# Nanobody mutations against 5-carboxymethyl-2-hydroxymuconate isomerase

Our target is 5-carboxymethyl-2-hydroxymuconate isomerase from Gammaproteobacteria.

Target sequence: MPHCVIEYSRPLELTVSPEDLMESVYLGAVSSELFEEAAIKVRAIPYDHYRVTAGIESGMRFIHVTARILSGRNREQKRLLSSGLLKCLERFSLENVSLTVEVVDMDREVYAKTVVL

Starting nanobody, numbered sequentially along the chain: EVQLVESGGGVVQPGGSLRLSCAASGFTIYHYLMYWYRQAAGIERELIASIFGSRIINYVDSVKGRFTISRDNSENTMYLQMNSLRAEDTGLYYCARESFSIWEVVGGKFKPPKYWGQGTLVTVSS

Every structure and binding outcome here is computed rather than measured.

## Lysine in place of Asn58

We begin in the nanobody's CDR2 with lysine in place of Asn58, which has no consistent contact with the target. The mutation is predicted to improve binding, so this variant becomes the template, the best design so far, on which we build. Lys58 hydrogen-bonds to target Ser93 and the backbone of target Arg91, probably thanks to its longer reach. Meanwhile, binder Glu98 loses its salt bridge with target Lys87.

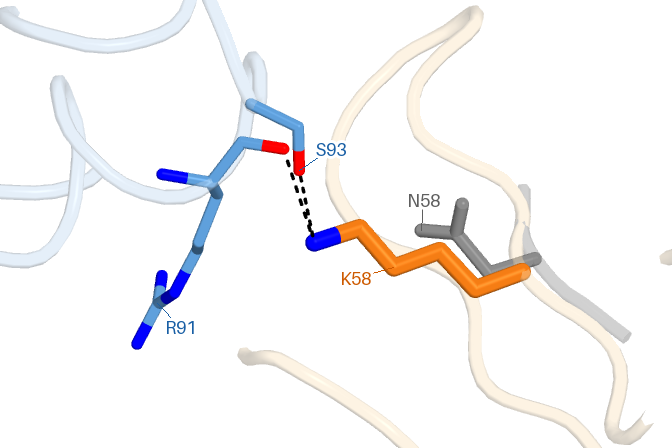
Lysine (orange) in place of Asn58 (gray), with target Arg91 and Ser93 in blue. Throughout, dashed lines are the polar contacts of just the one model drawn; the text goes by what most predictions agree on, which may be fewer bonds.

## Serine in place of Arg55

Next comes serine in place of Arg55, a CDR2 residue that forms a salt bridge with target Asp20. Predicted binding is essentially unchanged, and the template keeps arginine. Ser55 hydrogen-bonds to the same aspartate, which may compensate for the lost charge pair.

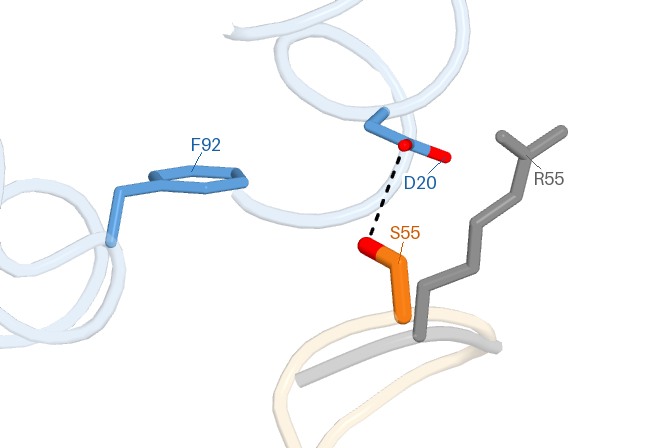
Serine in place of Arg55, with target Asp20 and Phe92.

## Arginine in place of Tyr30

In CDR1 we try arginine in place of Tyr30, which lies against target Glu23 and Leu27 and hydrogen-bonds to that glutamate. This is predicted to weaken binding greatly. The complex cannot be modelled reliably, so we can only suspect that the ring's fit against the target helix matters.

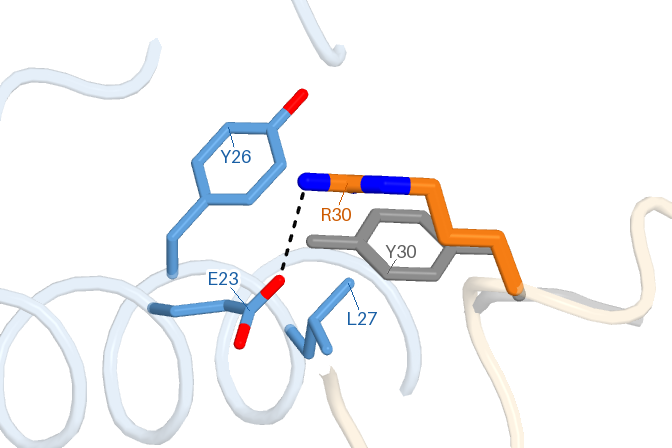
Arginine in place of Tyr30, with target Glu23, Tyr26 and Leu27.

## Leucine, alanine and lysine in place of Phe100, Ser101 and Pro113

This round changes CDR3, with leucine in place of Phe100, alanine in place of Ser101 and lysine in place of Pro113. Phe100 rests on target Ser31 and Gly84, Ser101 grazes target Leu80, and Pro113 has no regular partner.

The variant is a far better predicted binder, and all three mutations enter the template. Leu100 keeps the phenylalanine's partners, Ala101 sits against target Glu33, and Lys113 makes no lasting contact. Elsewhere, binder Arg97 gains a salt bridge with target Glu33, and binder Trp103 settles onto target Leu80 and Ser83. The loop may be seated better as a whole, but we cannot credit any single mutation.

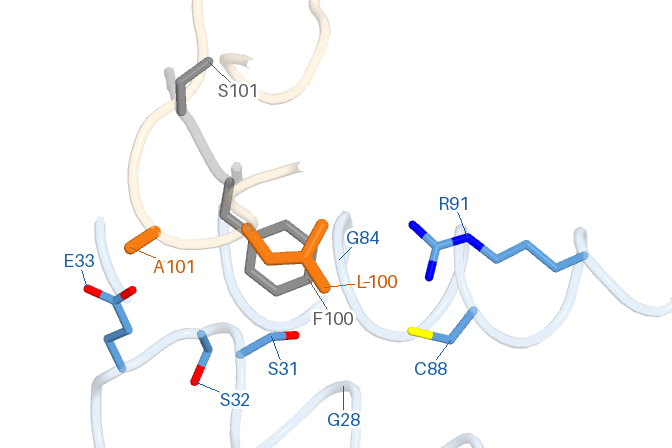
Leucine in place of Phe100 and alanine in place of Ser101, with target residues including Ser31, Glu33 and Gly84.

## Serine in place of Arg55, revisited

On this template we return to serine in place of Arg55, again removing a salt bridge with target Asp20. The mutation is computed to be favorable, and we carry it forward. Ser55 makes the same hydrogen bond to Asp20 as before, so its contacts do not explain why the outcome differs with the altered CDR3.

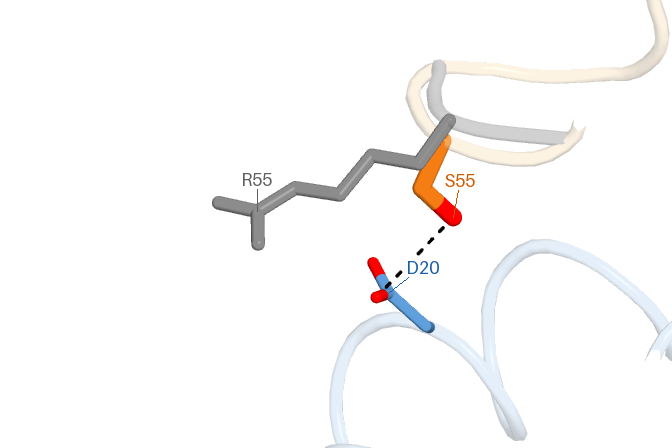
Serine in place of Arg55, with target Asp20.

## Tyrosine in place of Glu98

Now consider tyrosine in place of Glu98, the CDR3 residue that forms a salt bridge with target Arg91. It is predicted to impair binding severely, so glutamate stays. No trustworthy binding arrangement emerges; the lost charge and the added bulk are both plausible causes.

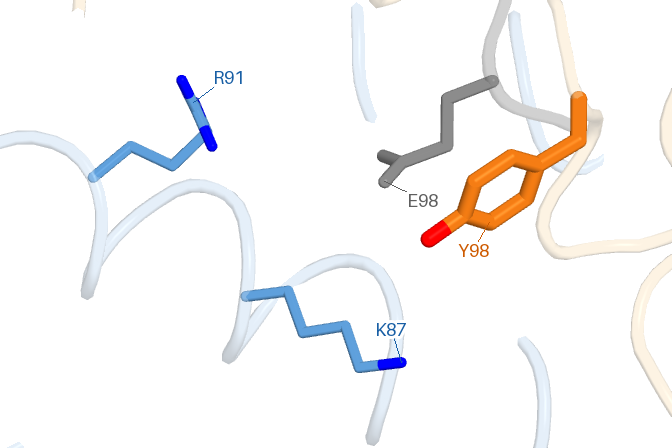
Tyrosine in place of Glu98, with target Lys87 and Arg91.

## Asparagine in place of Trp103

Further along CDR3, we put asparagine in place of Trp103, which covers target Leu80, Ser83, Gly84 and Lys87. We get a far poorer predicted binder than the template. Asn103 only brushes Leu80, while binder Leu100 loses target Gly28 and binder Phe110 loses target Leu80. A small amide probably cannot span the helix as the broad indole does.

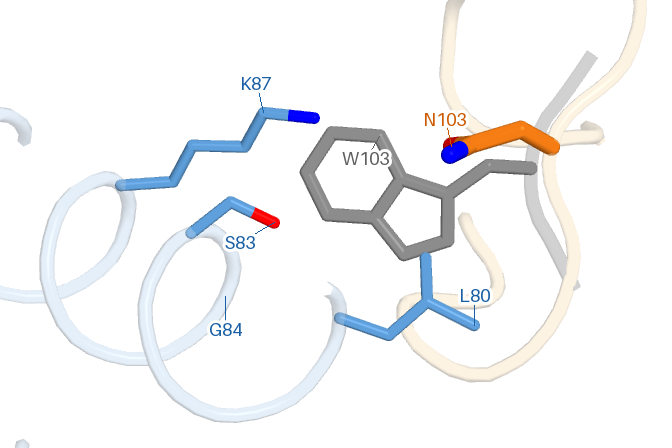
Asparagine in place of Trp103, with target Leu80, Ser83, Gly84 and Lys87.

## Glutamate in place of Pro112

What about glutamate in place of Pro112, a CDR3 residue that leans on target Lys87? This is computed to be strongly unfavorable. Glu112 hardly meets the lysine and forms no salt bridge. Binder Trp103 gains target Arg79, but binder Leu100 leaves target Gly28 and Gly84, and binder Lys58 loses its packing against target Arg91. Proline's rigidity may help hold the loop in shape.

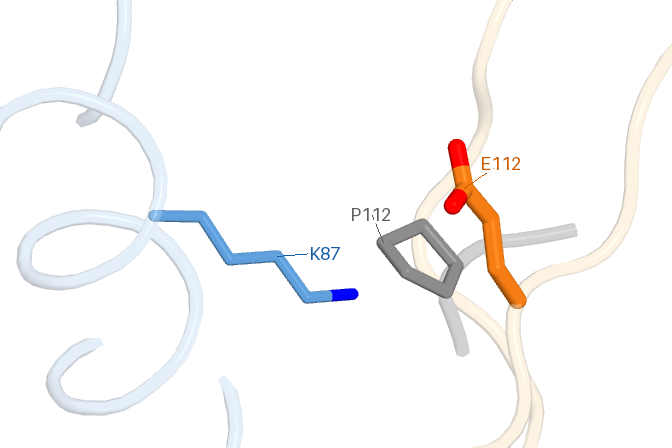
Glutamate in place of Pro112, with target Lys87.

## Arginine, tyrosine and serine in place of Tyr30, His31 and Ala101

Here we combine arginine in place of Tyr30, tyrosine in place of His31 and serine in place of Ala101. In the template, Tyr30 engages target Glu23 and Leu27, His31 touches target Val30 and hydrogen-bonds to target Glu37, and Ala101 meets target Glu33.

Together they are predicted to weaken binding sharply. Tyr31 preserves the histidine's contacts and Ser101 adds a hydrogen bond to Glu33, but Arg30 merely skims Leu27. Binder Leu100 and Trp103 lose target Gly28 and Lys87, respectively, while binder Glu98 comes against that lysine. Arg30 is the natural suspect, given its earlier result, though this round does not isolate it.

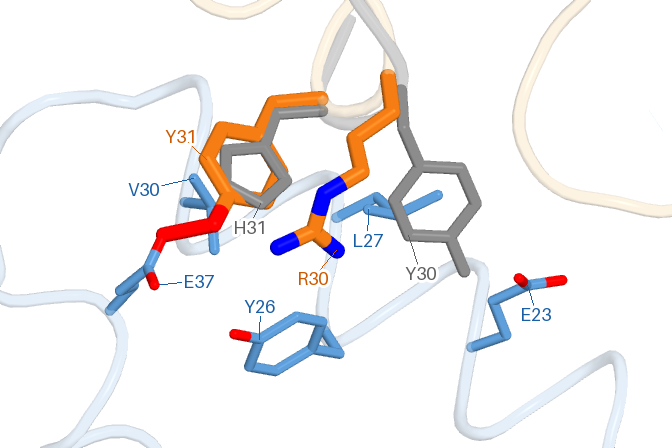
Tyrosine in place of His31 and arginine in place of Tyr30, with target residues including Glu23, Leu27, Val30 and Glu37.

## Arginine in place of Tyr30, revisited

We now take arginine in place of Tyr30 alone, replacing the ring that meets target Glu23 and Leu27. Against the current template, it is a much poorer predicted binder. Arg30 turns to a salt bridge with target Glu37, while binder Arg97 loses its bridge to target Glu33 and binder Leu100 leaves target Gly28. The new charge pair apparently cannot replace the tyrosine's packing and hydrogen bond.

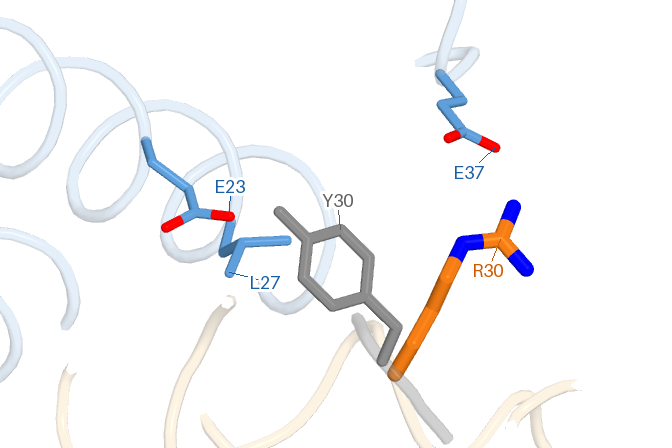
Arginine in place of Tyr30, with target Glu23, Leu27 and Glu37.

## Glutamate in place of Phe52

Back in CDR2, we try glutamate in place of Phe52, whose ring nestles among target Ser24, Leu27, Cys88 and Arg91. The change is computed to be highly unfavorable. The nanobody cannot be placed with any certainty, but putting a charge where a hydrophobic ring sat is likely costly, even with an arginine nearby.

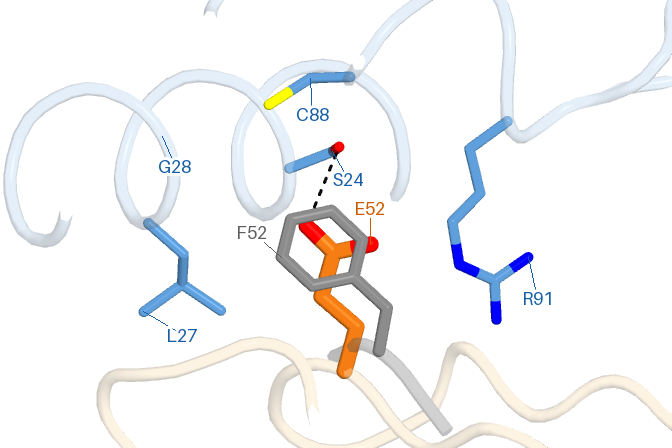
Glutamate in place of Phe52, with target Ser24, Leu27, Gly28, Cys88 and Arg91.

## Arginine, alanine and asparagine in place of Tyr30, Leu33 and Lys58

This round brings arginine in place of Tyr30, alanine in place of Leu33 and asparagine in place of Lys58. Tyr30 contacts target Glu23 and Leu27, Leu33 in CDR1 rests on target Arg91, and Lys58 hydrogen-bonds to target Arg91 and Ser93.

The set is predicted to impair binding, and the template stands. All three new residues make only glancing contacts. Binder Glu98 gains a salt bridge with target Lys87, while binder Trp103 loses that lysine and binder Leu100 loses target Gly28. The contacts do not clearly explain why the penalty is milder than for Arg30 alone.

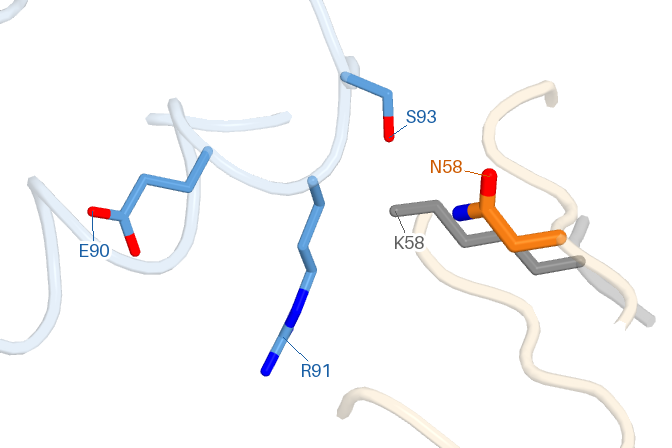
Asparagine in place of Lys58, with target Glu90, Arg91 and Ser93.

## Arginine, glycine and phenylalanine in place of Tyr30, Ser55 and Leu100

Next we have arginine in place of Tyr30, glycine in place of Ser55 and phenylalanine in place of Leu100. On the target, the tyrosine meets Glu23 and Leu27, the serine hydrogen-bonds to Asp20, and the leucine touches Gly28, Ser31 and Gly84. The combination is predicted to weaken binding drastically. With no dependable model of the complex we cannot divide the blame, although Arg30 alone could suffice.

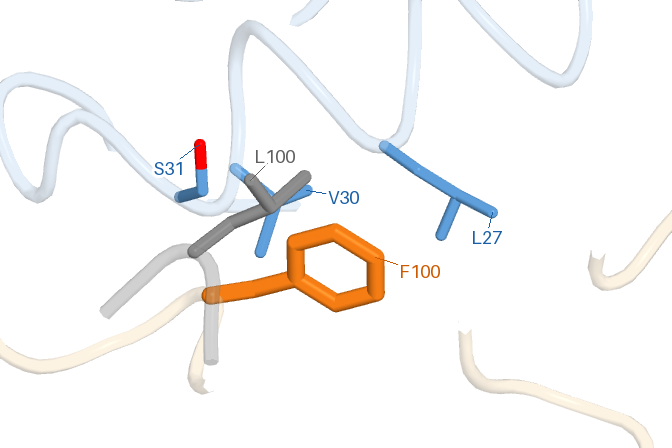
Phenylalanine in place of Leu100, with the old binder overlaid on the new pose beside target Leu27, Val30 and Ser31.

## Glutamate in place of Leu33

We turn to glutamate in place of Leu33, which lies against target Arg91. The effect on binding is computed to be about neutral, so the template retains leucine. The new glutamate keeps that contact and adds a salt bridge to Arg91, and binder Glu98 pairs with target Lys87. Lost packing may offset these gains: binder Lys58, Leu100 and Trp103 no longer press against target Arg91, Gly28 and Lys87, respectively.

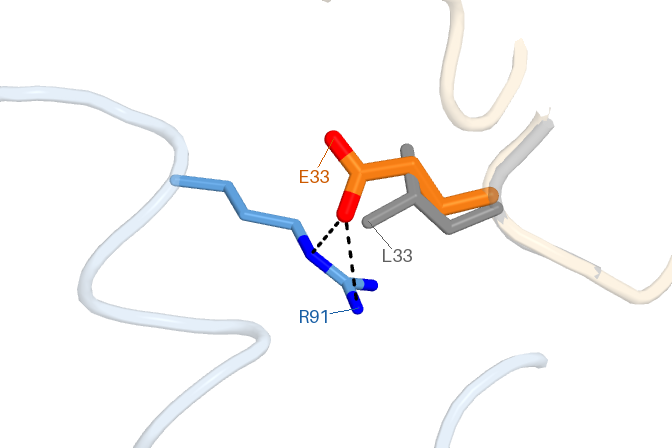
Glutamate in place of Leu33, with target Arg91.

## Leucine in place of Phe52

Now take leucine in place of Phe52, the ring contacting target Ser24, Leu27, Cys88 and Arg91. This is predicted to impair binding greatly. Leu52 holds Ser24 and Leu27 but misses Cys88 and Arg91, and binder Ile56 shifts from target Arg91 to Asp20 and Ser24. Binder Tyr30 and Trp103 also lose some packing. Hydrophobicity alone seems insufficient; bridging both helices probably takes the ring's size and shape.

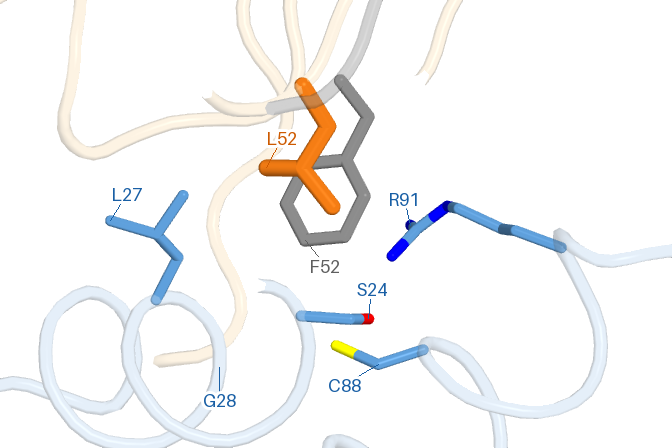
Leucine in place of Phe52, with target Ser24, Leu27, Gly28, Cys88 and Arg91.

## Asparagine in place of Tyr30

In CDR1, we put asparagine in place of Tyr30, the partner of target Glu23 and Leu27. The result is a far poorer predicted binder. Asn30 scarcely reaches Leu27, and binder Leu100 loses target Gly28. Neither a short amide nor a long cation stands in for tyrosine, which suggests that this site suits a ring carrying a hydrogen-bond donor.

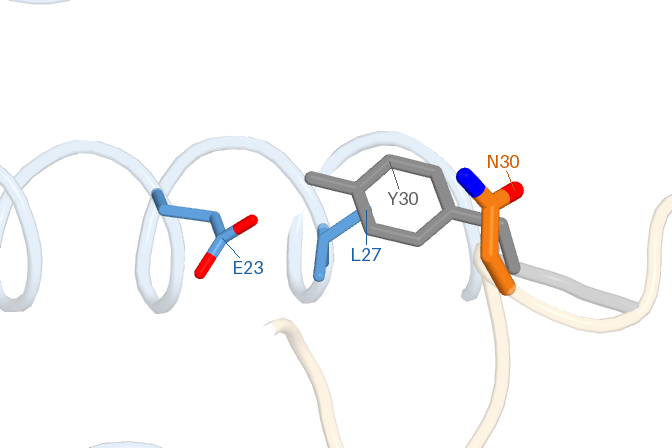
Asparagine in place of Tyr30, with target Glu23 and Leu27.

## The resulting design and what the target wants

The best design overall is the template from round five, a far better predicted binder than the start, with a confidently modelled interface. It carries Ser55, Lys58, Leu100, Ala101 and Lys113.

Final sequence: EVQLVESGGGVVQPGGSLRLSCAASGFTIYHYLMYWYRQAAGIERELIASIFGSSIIKYVDSVKGRFTISRDNSENTMYLQMNSLRAEDTGLYYCARESLAIWEVVGGKFKPKKYWGQGTLVTVSS

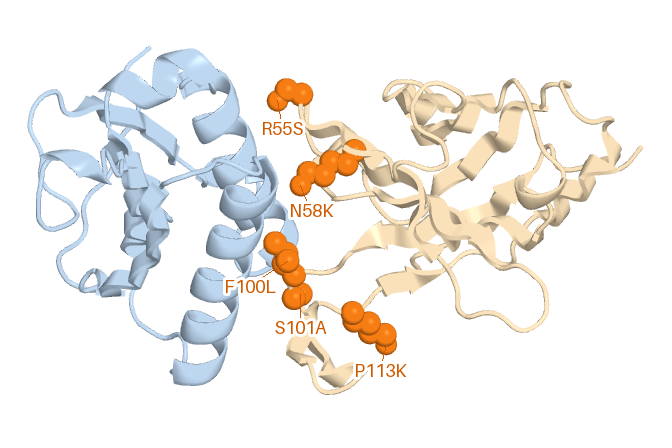
The final complex, with the target pale blue, the binder pale orange and side chains that differ from the start as orange spheres.

So what does this target want? The predictions favor aromatic binder residues against its helices: Tyr30 on target Glu23 and Leu27, Phe52 reaching from target Leu27 to Cys88, and Trp103 along target Leu80 to Lys87. They also favor keeping the binder's acidic Glu98 opposite target Arg91 and its rigid Pro112 beside target Lys87.

Around that core, they favor a long lysine at binder position 58, the CDR3 set of Leu100, Ala101 and Lys113 taken together, and, with that set present, a small polar serine at 55. They argue against shrinking the aromatics at 30, 52 and 103, and against trading a fitted ring for a charge simply because an opposite charge lies nearby.